# Designing an antibody Fv against nitrogen regulatory protein P-II

The target is nitrogen regulatory protein P-II from Planctomycetota.

Target sequence: MKLIIAILQPPKLEAVQQALQQIGVLRMTVSDAMGYARQRGQGELYRGSEYKSNLLRKIALEIAVNDDFVQSTIECLEKVARSSGEGAIGDGKVFVLPMDAVYQISDGRDGPGAV

Starting Fv, numbered sequentially along each chain: VH: QVQLQESGPGLVAPSQSLSITCTVSGFSLTSSDVNWVRQPPGKGLEWLGMIFSRGSTMYNSALKSRLSISKDNSKSQVFLKMNSLHTDDTARYYCARDYKLAMGYWGQGTTVTVSS VL: DIVLTQSPASLSASVGETVTITCRASGNIVFLLAWYQQKQGKSPQLLVYYADKLLDGVPSRFSGSGSGTQYSLKINSLQPDDFGSYYCQHFATTTTFGGGTKLEIK

All structures and binding outcomes here are computed predictions, not measurements.

## The VL loops and the target's Q18–Q22 surface

In round 1, our calculations indicate that VL I29S disfavors complex formation. VL I29 packs against target Q18, and with serine there the Fv has no reliably modelled placement. A small polar side chain may fail to replace that packing or to support the CDR-L1 loop. The starting design remains the baseline.

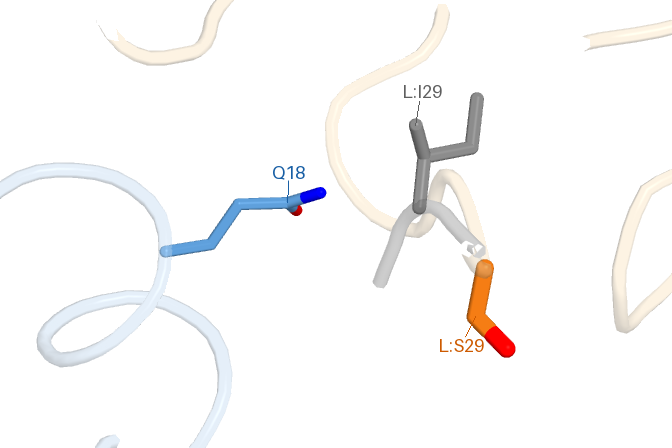
VL I29S overlaid on the baseline pose near target Q18, with the old side chain gray, the new one orange and the target's residues blue. Here and below, any dashes link polar atoms that lie close in one sampled model; the text goes by what most predictions agree on, which may be fewer bonds.

In round 2, the VL T93A variant's predicted affinity increases. Threonine hydrogen-bonds to target Q22 and packs against I23 and C76, whereas alanine rests on A19 and bonds to Q22 through its backbone. The smaller residue may let the Fv settle differently: VH F52 and D98 gain packing on target K79, and VH S53 gains a backbone bond to E75, although VH L101 and VL V30 each lose a contact. This variant becomes the baseline.

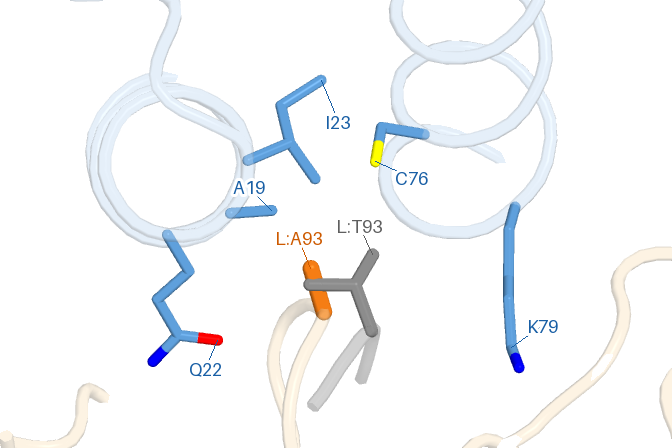
VL T93A with target A19, Q22, I23, C76 and K79.

Engineered into the baseline in round 3, VH S53P with VL V30N/T94L tightens predicted binding. Proline gives up the backbone bond to target E75 but may stiffen CDR-H2, where VH S56 now packs on E75. VL N30 still lies against target E14, a plausible neighbor for a polar residue. VL L94 keeps the backbone bond to target Q22 and trades a side-chain hydrogen bond for packing. The credit cannot be divided, and all three mutations are carried forward.

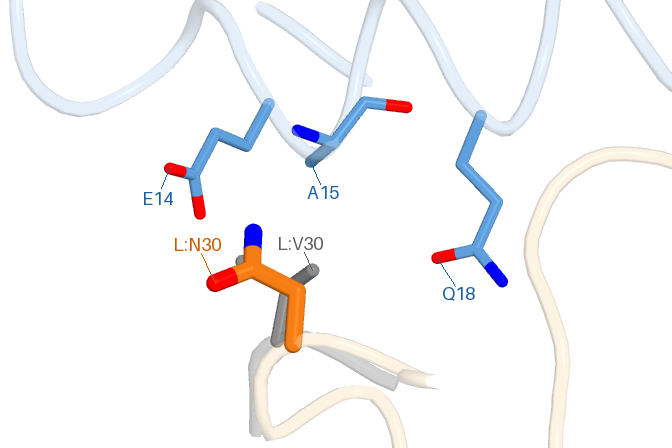
VL V30N with target E14, A15 and Q18.

## CDR-H2 and the neighboring VL contacts

In round 4, calculations indicate that VH F52V/G55E with VL L94H strongly disfavors complex formation. No dependable complex emerges, so causes can only be inferred. Valine removes the ring that packs on target E75, glutamate brings a like charge toward E75, and histidine alters the packing on Q22. The baseline stands.

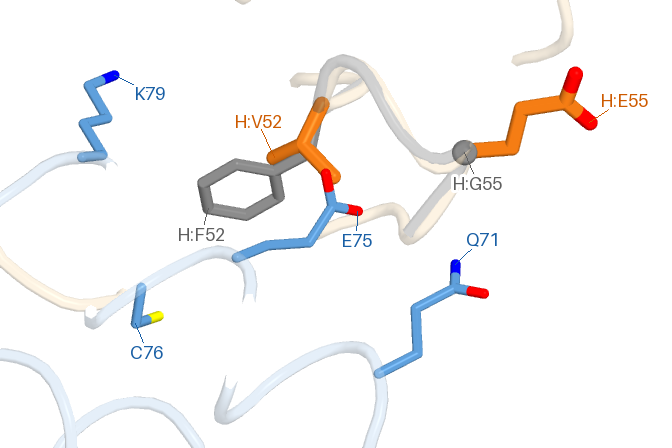
VH F52V/G55E overlaid on the baseline pose near target Q71, E75, C76 and K79.

In round 5, the variant combining VH M58W/K100V with VL N30H has sharply lower predicted affinity. Yet tryptophan extends the packing on target I23 to C76, histidine adds a hydrogen bond to E14, and valine, like lysine, only grazes G85. Meanwhile, VH G55 loses its backbone bond to target E75, and VH S56 its packing there. Added bulk may displace CDR-H2, outweighing the new contacts. None of the mutations is kept.

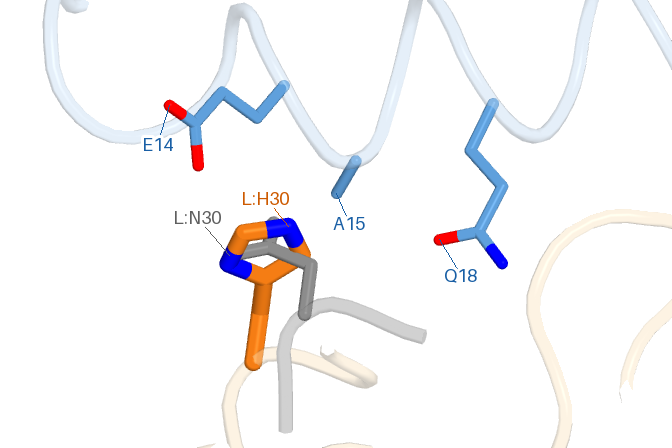
VL N30H with target E14, A15 and Q18.

Introduced in round 6, VL N28H/N30Y/A93L greatly loosens predicted binding and is discarded. Histidine loses the backbone bond to target Q18, while tyrosine still packs on E14. Leucine reaches target C76 as well as A19, but the adjacent VL A92 loses its packing on Q18 and A19. Together with round 2, this suggests that VL position 93 suits a small residue that lets the loop lie close.

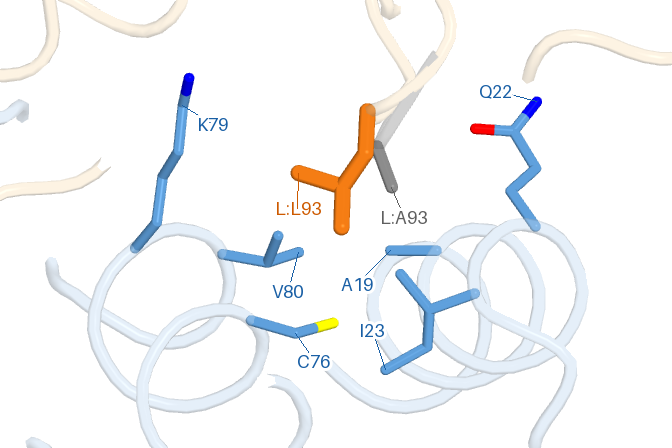
VL A93L with target A19, Q22, I23, C76, K79 and V80.

For round 7, calculations indicate that VH F52R with VL N30K/A92V heavily disfavors association, leaving the docking uncertain. Arginine replaces the ring against target E75 and may be repelled by nearby K79. Lysine changes the contact with target E14, and valine may crowd Q18 and A19, where alanine fits. The baseline is unchanged.

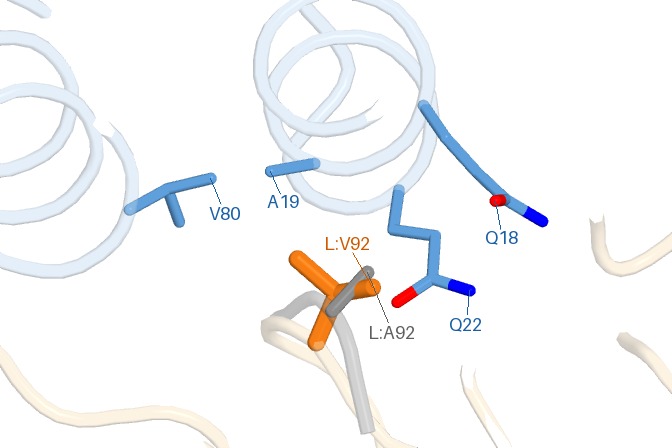
VL A92V with target Q18, A19, Q22 and V80.

## VH and the target's charged helix

In round 8, the VH D33S/F52G/D98S variant's predicted affinity falls steeply, and no convincing binding mode remains. Both aspartates form salt bridges with target K79 in the baseline, so the variant removes that charge pairing along with the aromatic packing on E75. It is not adopted.

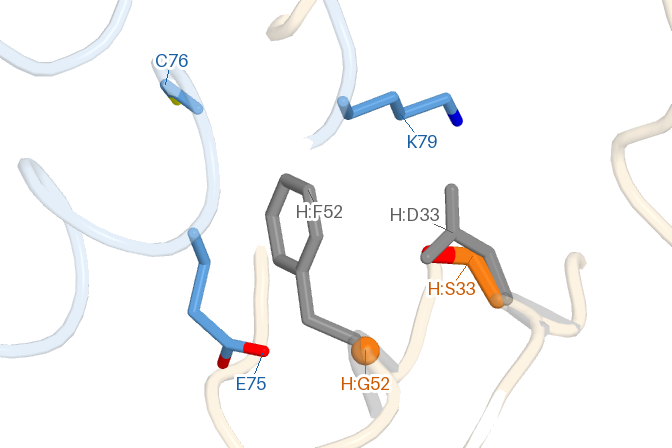
VH D33S/F52G overlaid on the baseline pose near target E75, C76 and K79.

Built into the baseline in round 9, VH P53R/R54N with VL N30T greatly weakens predicted binding. VH R54 normally packs on target Q71 and E75, bonds to both through its backbone, and forms a salt bridge with E78. Asparagine lacks its reach and charge, and an arginine one position earlier apparently does not compensate. Without a trustworthy pose, the effect of threonine near target E14 is unknown. The baseline stays.

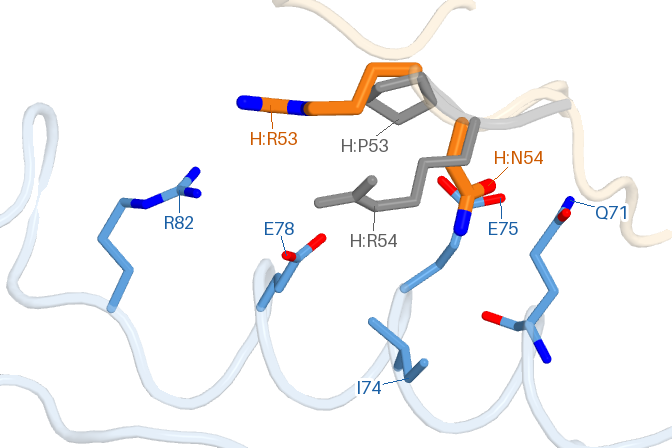
VH P53R/R54N overlaid on the baseline pose near target Q71, I74, E75, E78 and R82.

In round 10, calculations indicate that VH R54S/D98S with VL N30V strongly disfavors the complex, which cannot be placed reliably. The serines remove salt bridges to target E78 and K79. These losses seem likelier causes than the valine, which packed on target E14 in earlier designs. The variant is set aside.

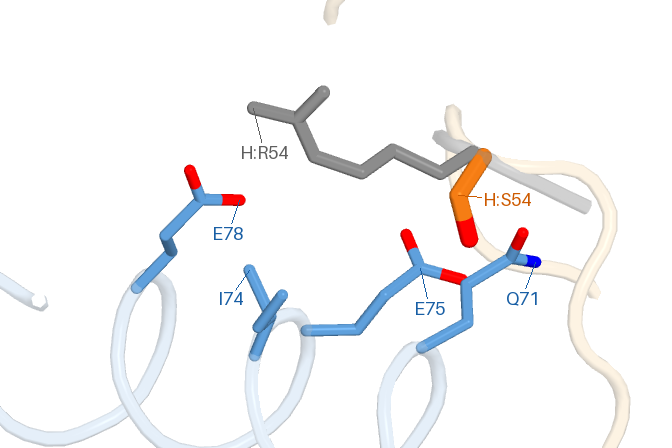
VH R54S overlaid on the baseline pose near target Q71, I74, E75 and E78.

In round 11, the VH D33G variant's expected affinity is roughly maintained. Glycine gives up both the packing and the salt bridge with target K79, perhaps tolerably because VH D98 is still available to pair with that lysine. The loss in round 8 therefore probably involves VH F52, VH D98 or the removal of both acids together. The baseline keeps VH D33.

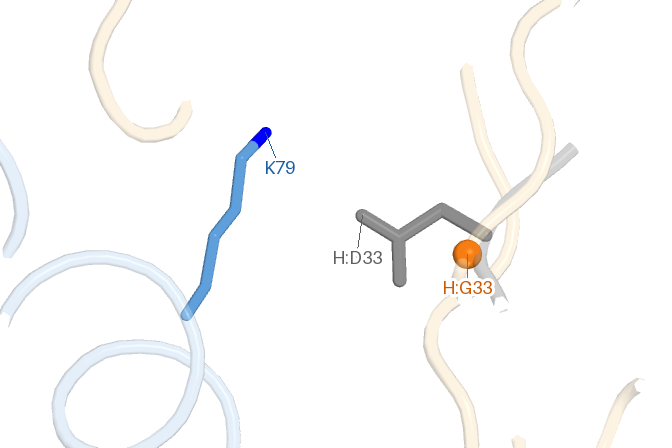
VH D33G with target K79.

Added in round 12, VH P53G/R54A with VL I29T severely loosens predicted binding and yields no well-defined complex. VH P53 and VL I29 only brush target E75 and Q18, respectively, but may help shape their loops. Alanine again removes the arginine's packing and its bridge to target E78. All three mutations are dropped.

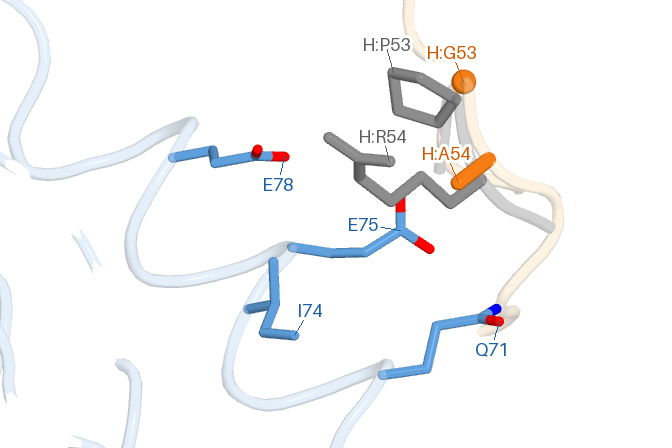
VH P53G/R54A overlaid on the baseline pose near target Q71, I74, E75 and E78.

## CDR-H2 and CDR-L3

In round 13, calculations indicate that VH G55K with VL N30K/L94F disfavors complex formation. Each new residue retains its predecessor's contacts, with target E75, E14 and Q22 respectively, and neither lysine forms a salt bridge with its neighboring glutamate. VL L32 gains packing on target Q18 while VH R54 loses it on Q71, which does not clearly explain the decline. The baseline holds.

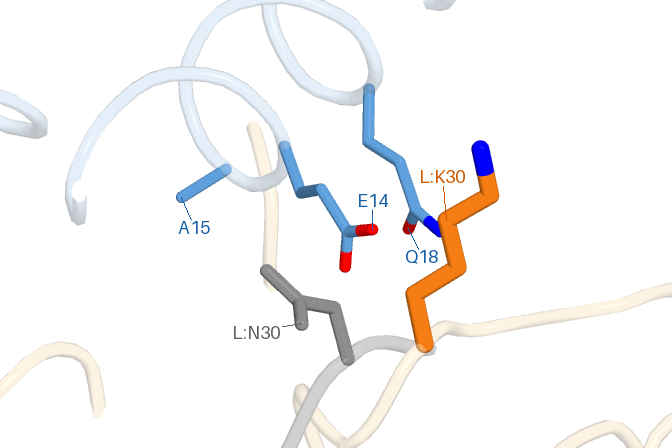
VL N30K with target E14, A15 and Q18.

In round 14, the VH R54K/S56I/L101V variant's predicted affinity drops markedly, with no credible docking. Lysine keeps the charge but lacks arginine's flat, multiply bonding tip. Isoleucine removes the hydroxyl that bonds to target Q71 and E75, and valine shortens the side chain resting on K79. Any of these could contribute, and none is retained.

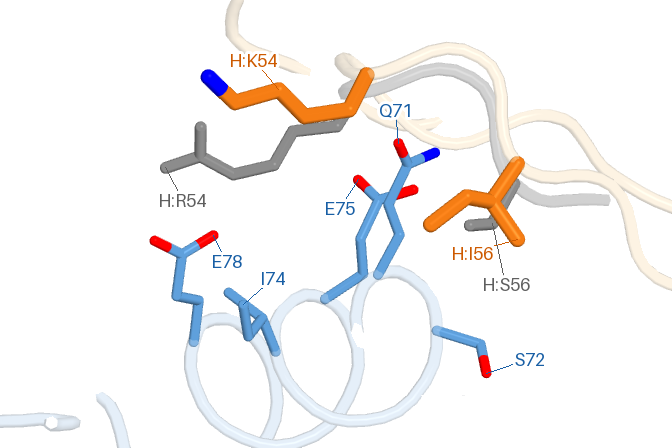
VH R54K/S56I overlaid on the baseline pose near target Q71, S72, I74, E75 and E78.

Engineered into the baseline in round 15, VH R54F with VL F91I/L94D greatly weakens predicted binding, and the pose is again unresolved. Phenylalanine cannot form a salt bridge with target E78, isoleucine removes a ring that packs on K79, and aspartate puts a charge where leucine lies against Q22. The baseline is unchanged.

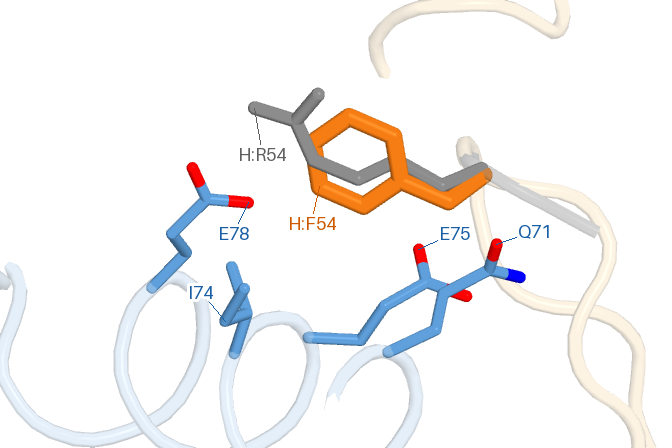
VH R54F overlaid on the baseline pose near target Q71, I74, E75 and E78.

## CDR-H3 and the target's S84–G85 loop

In round 16, calculations indicate that VH K100E with VL I29L/L94I is approximately neutral toward complex formation. Where lysine merely skims the target loop, glutamate packs on S84 and hydrogen-bonds to the backbone of G85, as suits a carboxylate. The VL replacements preserve the faint contact with target Q18 and the contacts with Q22. The added interactions bring no clear net gain, so the baseline stays.

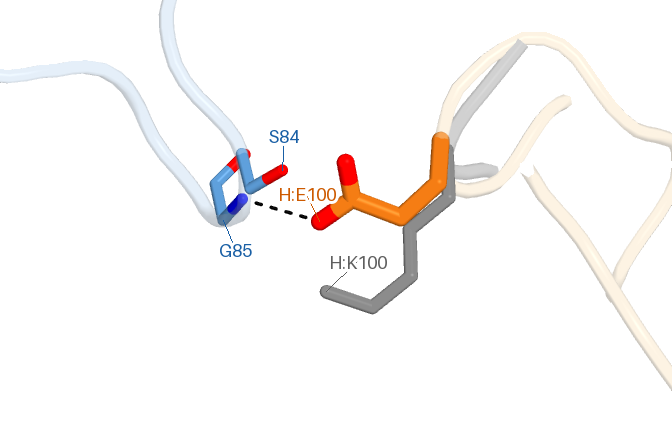
VH K100E with target S84 and G85.

In round 17, the variant combining VH K100E with VL I29L/F31G has higher predicted affinity. Glutamate makes the same contacts and adds a hydrogen bond to target S84. Neither VL L29 nor G31 touches the target steadily, nor did F31, and VL L32 and A92 lose packing on target A15 and A19. Compared with round 16, the advantage could come from glycine letting CDR-L1 adjust, from keeping VL L94, or from both. All three mutations are adopted.

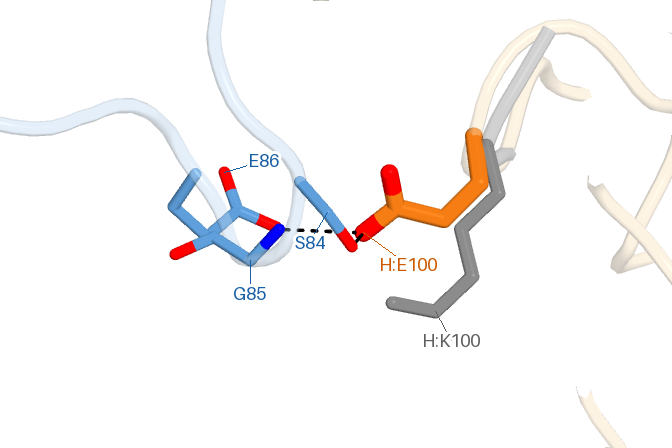
VH K100E with target S84, G85 and E86.

## What the target wants from a binder

The round 17 design is the best overall, with a confidently modelled interface and predicted binding far stronger than at the start. It carries VH S53P/K100E and VL I29L/V30N/F31G/T93A/T94L.

Final Fv: VH: QVQLQESGPGLVAPSQSLSITCTVSGFSLTSSDVNWVRQPPGKGLEWLGMIFPRGSTMYNSALKSRLSISKDNSKSQVFLKMNSLHTDDTARYYCARDYELAMGYWGQGTTVTVSS VL: DIVLTQSPASLSASVGETVTITCRASGNLNGLLAWYQQKQGKSPQLLVYYADKLLDGVPSRFSGSGSGTQYSLKINSLQPDDFGSYYCQHFAALTTFGGGTKLEIK

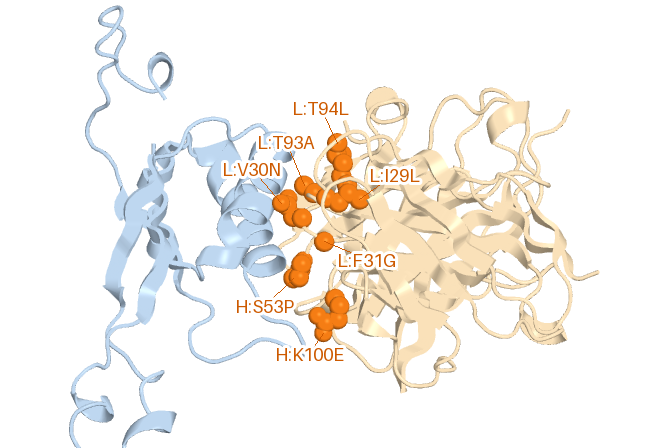
The final complex, with the target pale blue, the binder pale orange and side chains that differ from the start shown as orange spheres.

At the target's Q71–K79 helix, the predictions favor an aromatic ring at VH 52, arginine at VH 54, glycine at VH 55 and a small hydrogen-bonding residue at VH 56. Every variant replacing VH F52 or R54 fares far worse, though always alongside other mutations. Target K79 is best met by an acid at VH 98, with nonpolar packing from VH L101 and VL F91, while the acid at VH 33 appears dispensable. Glutamate at VH 100 complements the S84–G85 loop without guaranteeing a gain.

Along the target's E14–I23 helix, the predictions favor alanines at VL 92 and 93, an aliphatic residue at VL 94, and asparagines at VL 28 and 30. VL 29 seems to need a hydrophobic side chain, perhaps to support its loop, and glycine is accommodated at VL 31. The models argue against stripping the charged partners of target E78 and K79, and against adding bulk at VH 58 or VL 93, where extra contacts coincide with losses in the neighboring residues.